Target, a DUF3231 family protein from Bacillaceae: MKDKNPISSSEVGTLWLTYQEKTMILRVLEYFIEKSDDQQAKNIMGGLWQQLSYYVTKIKKIFQEQGVAIPIGFNQEDVNLEAPKLYDNGFDIMFIRILKEISMGMYTLNMNMAYQDEVMEIYEGLTSVTQKVYKLSTLYLLEKGILTLPPKVTMPTSTAFIKNKAI

Starting minibinder: SSRLAMETLEFLLYILDDAEENGDRYSLSQLEFIFQQAKQILPKVLKSDDDDDDDNDEIRKKAIEVIRQALEKMAEYFS

All structures were computed rather than measured, so every effect on binding is a prediction.

## Mutant 1

Glu7→Asp shortened a side chain in the binder's first helix that formed a salt bridge with target Lys135 and packed against Leu139. The mutant ranked about the same and was not kept. Aspartate preserved both the bridge and the Leu139 contact, suggesting that either acid could serve here.

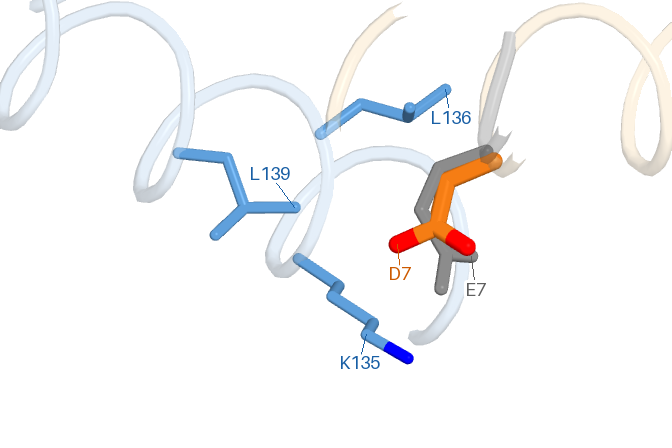
Glu7→Asp beside target Lys135 and Leu139, with the old side chain gray, the new one orange and target residues blue. Here and below, any dashes link polar atoms that lie close in one sampled model; a bond that most other predictions lack is treated as absent in the text.

## Mutant 2

Glu7→Tyr replaced that same acid, while Asp24→Trp replaced a loop residue that hydrogen-bonded to and lay against target Tyr54. The pair ranked worse and was dropped. No reliable binding arrangement emerged. Either bulky ring could have disrupted a polar contact, but their effects could not be separated.

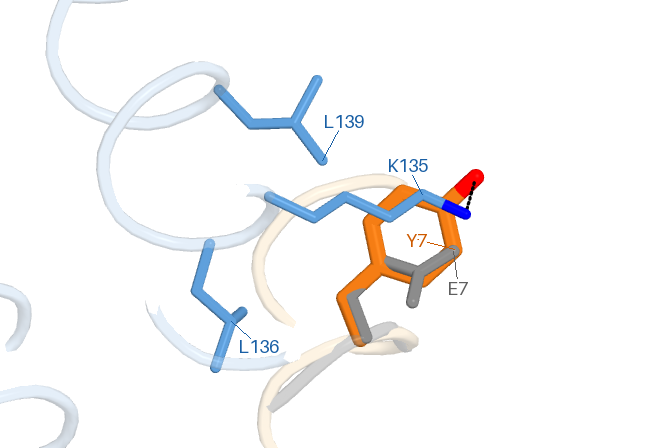
Glu7→Tyr near target Lys135, Leu136 and Leu139.

## Mutant 3

Phe11→Arg removed a first-helix ring nestled among target Gly47, Gln51, Val129, Lys132, Val133 and Leu136. Asn22→Met removed a hydrogen bond to target Tyr54. The ranking hardly moved, and the starting design stayed. The binder sat differently, however: Arg11 hydrogen-bonded to target Gln51 and leaned on Tyr54, while Met22 grazed target Lys60 and Gln64. The tie therefore did not show that arginine suited the largely nonpolar pocket.

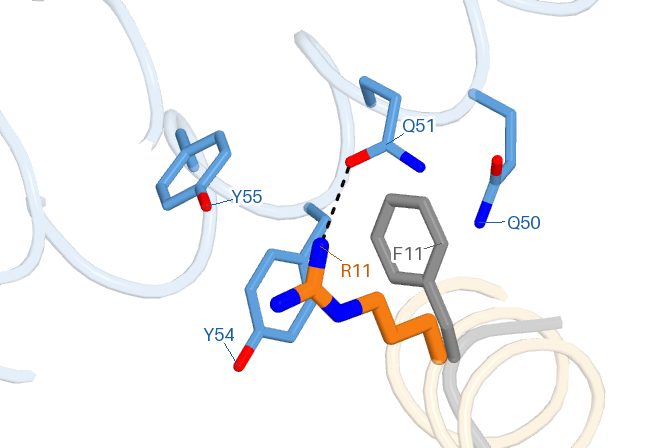
Phe11→Arg near target Gln51 and Tyr54, with the old binder laid onto the new pose.

## Mutant 4

In the second helix, Gln30→Met replaced a residue that packed against and hydrogen-bonded to target Gln50. Gln40→Asp replaced one touching target Gln39 and hydrogen-bonded to Asn43. With no clear predicted gain or loss, neither was adopted. Met30 still packed against target Gln50, Asp40 only brushed Gln39, and binder Tyr26 lost its packing on target Tyr54. The replaced side chains' hydrogen bonds seemed dispensable.

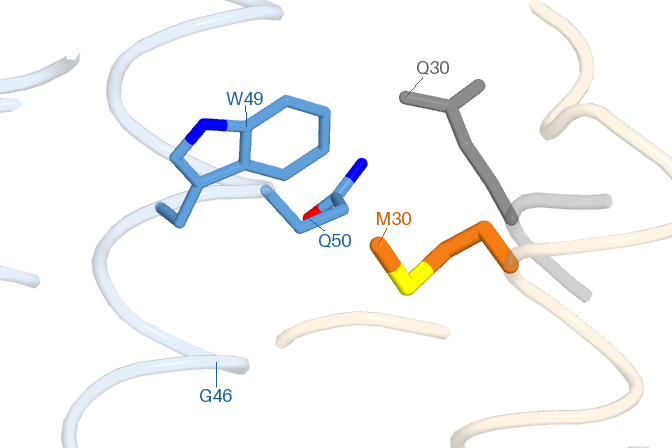
Gln30→Met beside target Gly46, Trp49 and Gln50.

## Mutant 5

Tyr14→Asp removed a first-helix ring resting on target Val129 and Lys132, and Asn22→Asp altered a hydrogen-bond partner of target Tyr54. Together they were expected to hurt binding and were discarded. The complex could not be modeled with confidence. Lost aromatic packing or the added negative charge might have been responsible.

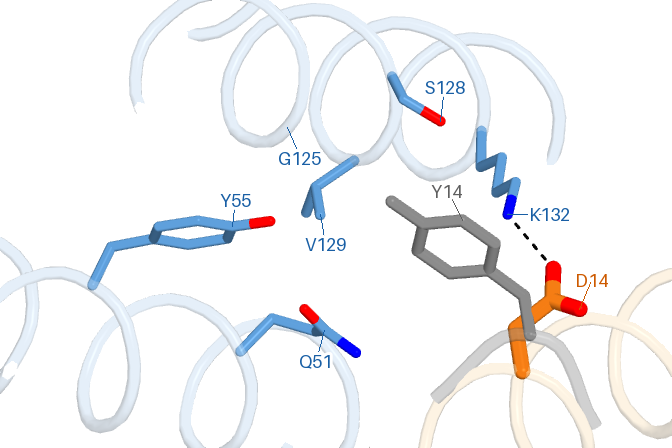
Tyr14→Asp near target Ser128, Val129 and Lys132.

## Mutant 6

Gln37→Leu changed a second-helix residue that lay against target Asn43 and hydrogen-bonded to its backbone. This mutant ranked better and became the working design. Leu37 settled on target Gly46, while binder Phe33 gained contact with target Trp49 and binder Ile34 with target Gln50. Glycine leaves the helix surface exposed, and covering it with leucine probably seated the neighboring side chains more closely.

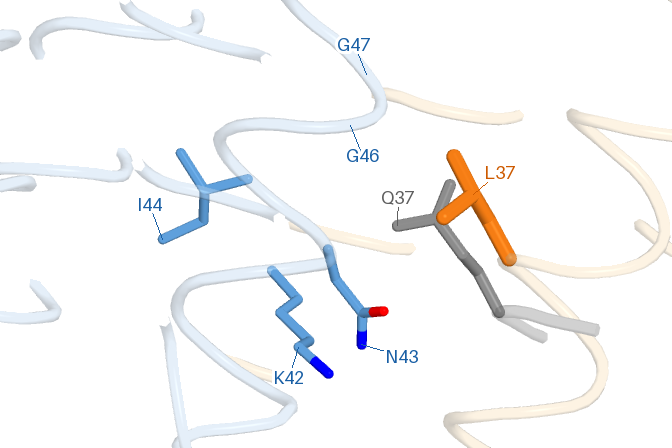
Gln37→Leu beside target Asn43 and Gly46.

## Mutant 7

Near the end of the first helix, Glu21→Lys changed a residue with no lasting target contact. Asn22→Met replaced one now hydrogen-bonded to target Tyr54 and Tyr55. The result was a predicted gain, and both mutations joined the working design. Met22 spread across target Tyr54, Tyr55, Lys58, Glu121 and Ile122, and binder Asp24 gained a salt bridge to target Lys58. Methionine's flexible, nonpolar chain plausibly suited this patch, although it had lain elsewhere in mutant 3's altered pose. Lys21 made no steady contact but could have contributed through charge.

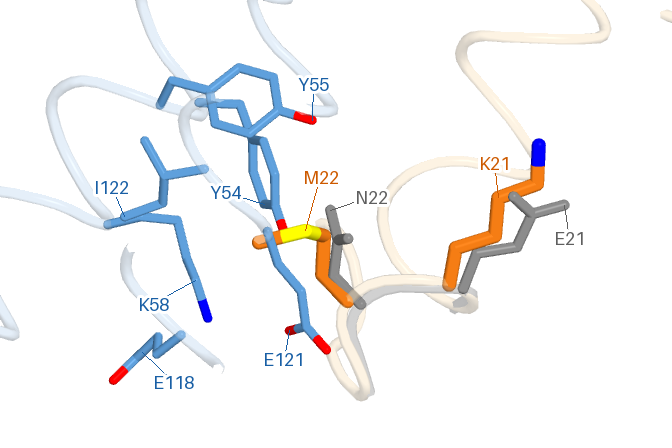
Asn22→Met and Glu21→Lys near target Tyr54, Tyr55, Lys58, Glu121 and Ile122.

## Mutant 8

Gln30→Val put a short, branched side chain where glutamine rested on target Gln50. It ranked far worse and was rejected. Val30 still touched Gln50, but binder Phe33 and Ile34 lost their recent contacts and Met22 left target Ile122, despite some gains at binder Glu7 and Tyr14. Since methionine had been tolerated in mutant 4, valine's short reach or poor fit to helices seemed likelier causes than lost polarity.

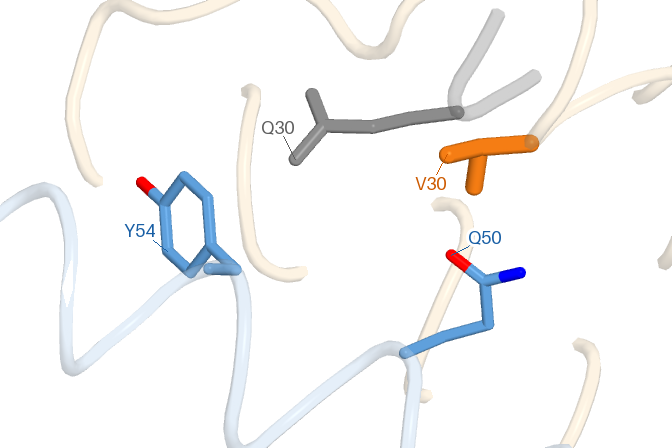
Gln30→Val beside target Gln50 and Tyr54.

## Mutant 9

Thr8→Ile changed a first-helix residue that only grazed target Asn43, Ile44 and Leu136. Asp18→Glu lengthened one hydrogen-bonded to target Gln51 and Tyr55, and Gln30→Val again altered the contact with target Gln50. A large predicted loss left the working design unchanged. Ile8 packed against target Gln40, Asn43 and Ile44, but Glu18 lost both hydrogen bonds. Val30, still on target Gln50, could have explained the drop alone.

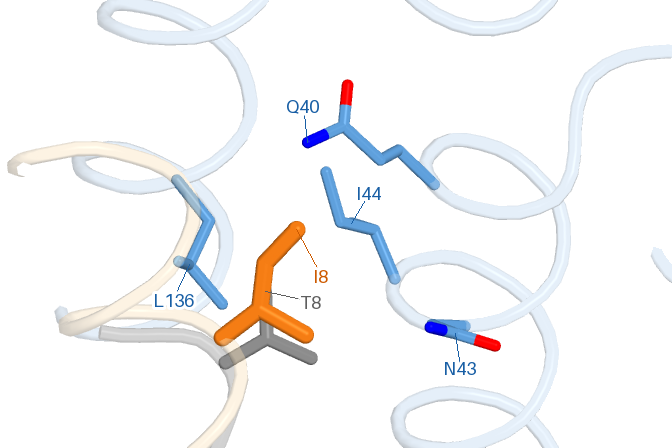
Thr8→Ile among target Gln40, Asn43, Ile44 and Leu136.

## Mutant 10

Thr8→Ile, at the same loosely touching position, was paired with Tyr26→Gln. This loop tyrosine hydrogen-bonded to target Gln51 and lay against Tyr54. The combination ranked much worse and was set aside. Ile8 reached target Gln40 and Ile44, but Gln26 held no steady contact and binder Asp18 lost its bond to target Gln51. Removing the ring was the likelier cause, though this mutant did not isolate it.

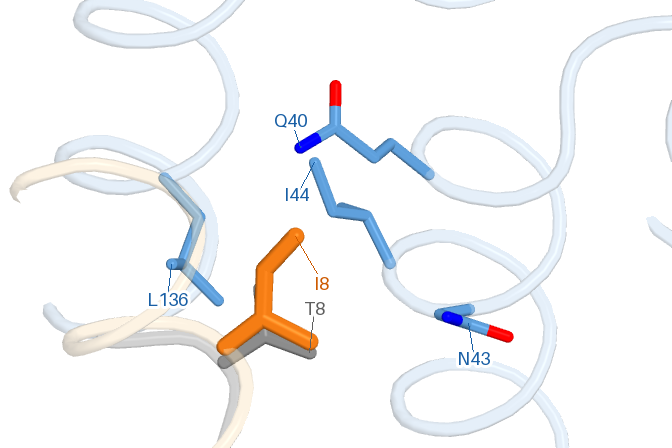
Thr8→Ile near target Gln40 and Ile44.

## Mutant 11

Leu37→Gly removed the side chain covering target Gly46. The change was expected to hurt, so leucine stayed. Gly37 scarcely reached target Asn43, and contacts shifted elsewhere, with binder Phe11 leaving target Val129. Glycine offered little packing surface and may also have loosened the helix.

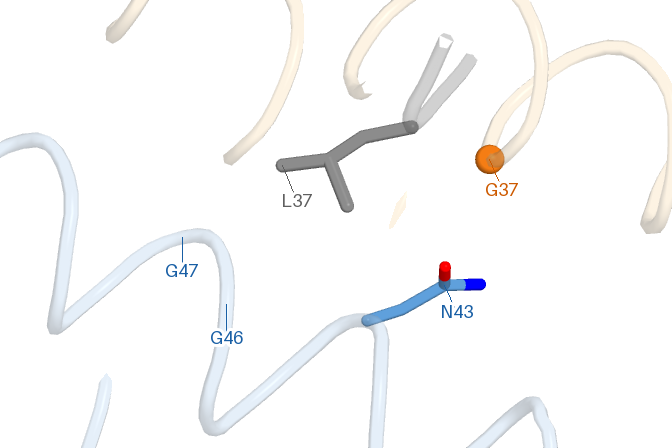
Leu37→Gly facing target Asn43, Gly46 and Gly47.

## Mutant 12

Thr8→Ile again replaced the threonine skimming target Asn43, Ile44 and Leu136. Binder Gln40→Ser shortened a residue resting on target Gln39, and Ala75→Glu changed a third-helix position with no steady target contact. The trio ranked better and was carried into the working design. Ile8 packed against target Gln40, Asn43 and Ile44, while Ser40 hydrogen-bonded to target Gln39 and Asn43. Binder Tyr14 gained a hydrogen bond to target Ser128, Met22 lost target Tyr55, and Glu75 stayed clear. Fuller packing and new hydrogen bonds could both have helped, but no single mutation could be credited.

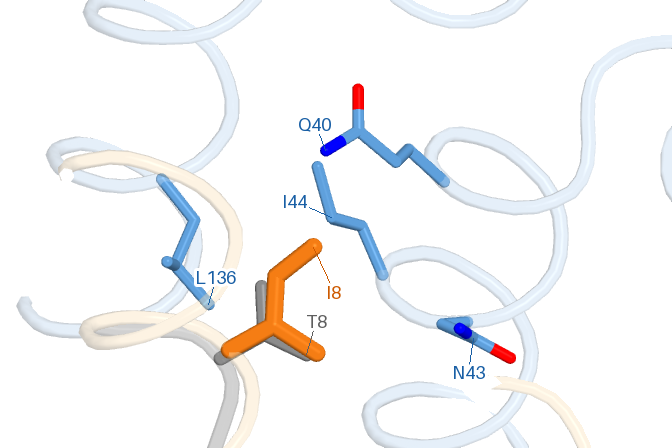
Thr8→Ile beside target Gln40, Asn43 and Ile44.

## Mutant 13

Tyr26→Gln, now alone, removed the ring that lay on target Tyr54 and hydrogen-bonded to Gln51. The predicted loss was large, and tyrosine was retained. Gln26 only brushed target Gln50. Binder Asp18 lost its bond to target Gln51, and binder Phe33 and Ile34 lost contact with target Trp49 and Gln50, respectively. The tyrosine apparently braced both helices, which would also account for mutant 10.

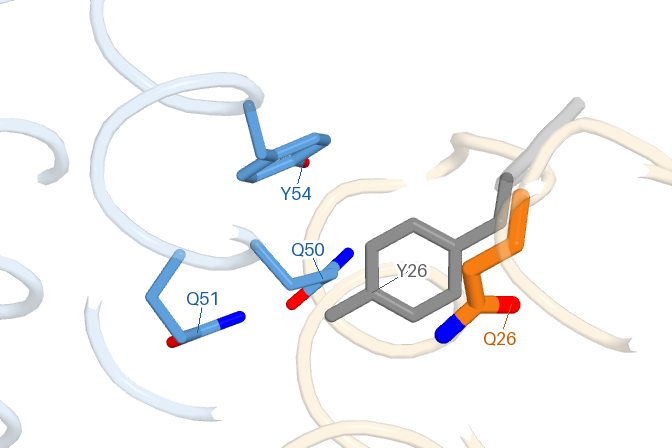
Tyr26→Gln near target Gln50, Gln51 and Tyr54.

## Mutant 14

Arg60→Gly removed a third-helix side chain that had no persistent target contact. The ranking was essentially unchanged, and the mutation was not kept. Gly60 made no contact either, consistent with a position outside the interface.

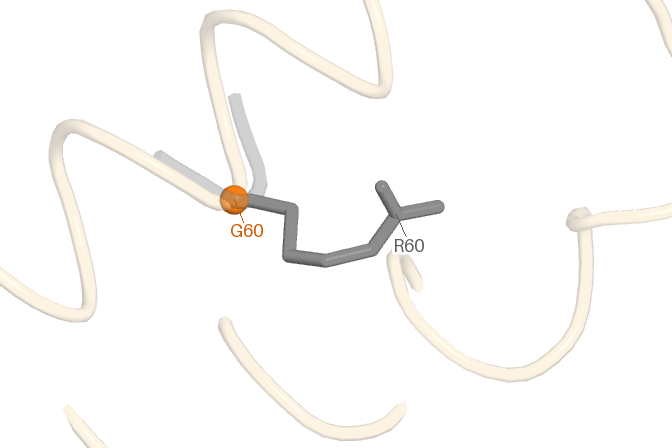
Arg60→Gly, with no target residue close enough to be drawn.

## Mutant 15

Leu13→Phe enlarged a first-helix residue without steady target contact. Asp18→Glu changed the hydrogen-bond partner of target Gln51 and Tyr55, and Gln30→Val the residue against target Gln50. This mutant ranked far worse and was discarded. Phe13 stayed off the target, and Glu18 merely grazed Tyr55. Val30 kept touching target Gln50, but binder Ile34 lost that contact. Valine was again the main suspect, leaving the cost of Glu18 unresolved.

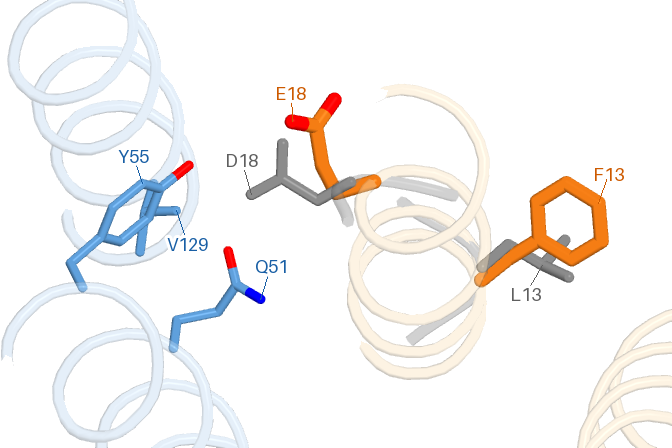
Asp18→Glu and Leu13→Phe, with target Gln51, Tyr55 and Val129.

## Mutant 16

Ser1→Gly changed the N-terminal residue, whose backbone and side chain hydrogen-bonded to target Glu143. In the loop, Arg25→Glu reversed a charge with no steady target contact, and Tyr26→Gln removed the partner of target Gln51 and Tyr54. The set was expected to hurt considerably and was not adopted. Gly1 kept the backbone bond, Glu25 found no partner, and Gln26 only skimmed target Ser53, Tyr54 and Thr57. Binder Asp18 lost both hydrogen bonds. Losing Tyr26 was probably sufficient, given mutant 13.

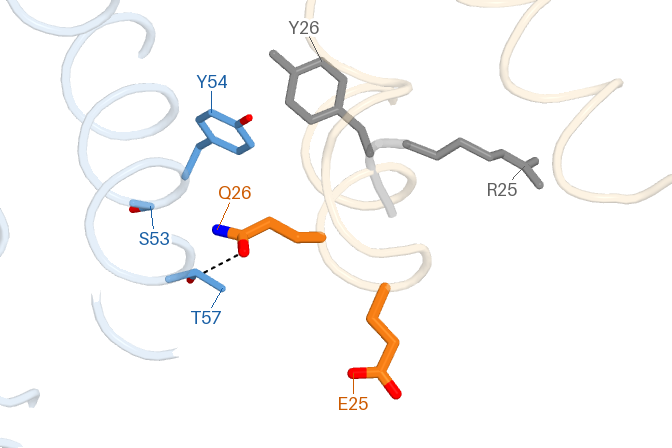
Tyr26→Gln and Arg25→Glu near target Ser53, Tyr54 and Thr57, with the old binder laid onto the new pose.

## What the predictions favored

Mutant 12 was the best overall, ranking far better than the start with a confidently modeled interface. It carried Thr8→Ile, Glu21→Lys, Asn22→Met, Gln37→Leu, Gln40→Ser and Ala75→Glu.

Final sequence: SSRLAMEILEFLLYILDDAEKMGDRYSLSQLEFIFQLAKSILPKVLKSDDDDDDDNDEIRKKAIEVIRQALEKMEEYFS

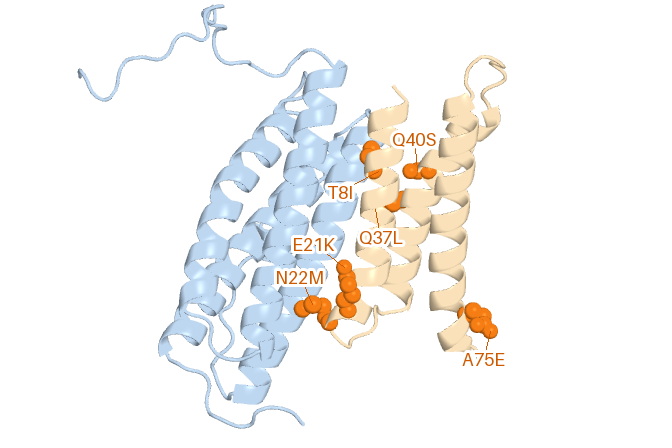
The final complex, with the target pale blue, the binder pale orange and side chains that differ from the start as orange spheres.

The clearest predicted preferences were for binder Tyr26 against target Gln51 and Tyr54, Leu37 over target Gly46, and a long side chain at position 30 against target Gln50. Favored only in combinations were Ile8 beside target Ile44, Met22 against target Lys58 and Glu121, and a small polar Ser40 near target Gln39 and Asn43.

The best model also relied on binder Phe11 in the pocket lined by target Val129, Val133 and Leu136, Tyr14 against target Ser128 and Lys132, and Phe33 against target Trp49. Acids at binder positions 7 and 24 paired with target Lys135 and Lys58, while Asp18 bonded to target Gln51 and Tyr55. None of these was shown individually to be essential.

The predictions argued most strongly against glutamine at binder position 26 and valine at 30, and also against glycine at 37. Bulky rings at 7 and 24, and aspartates at 14 and 22, were disfavored as pairs. Overall, they favored nonpolar cover for the target's helices, with the loop tyrosine and its neighboring hydrogen bonds left intact.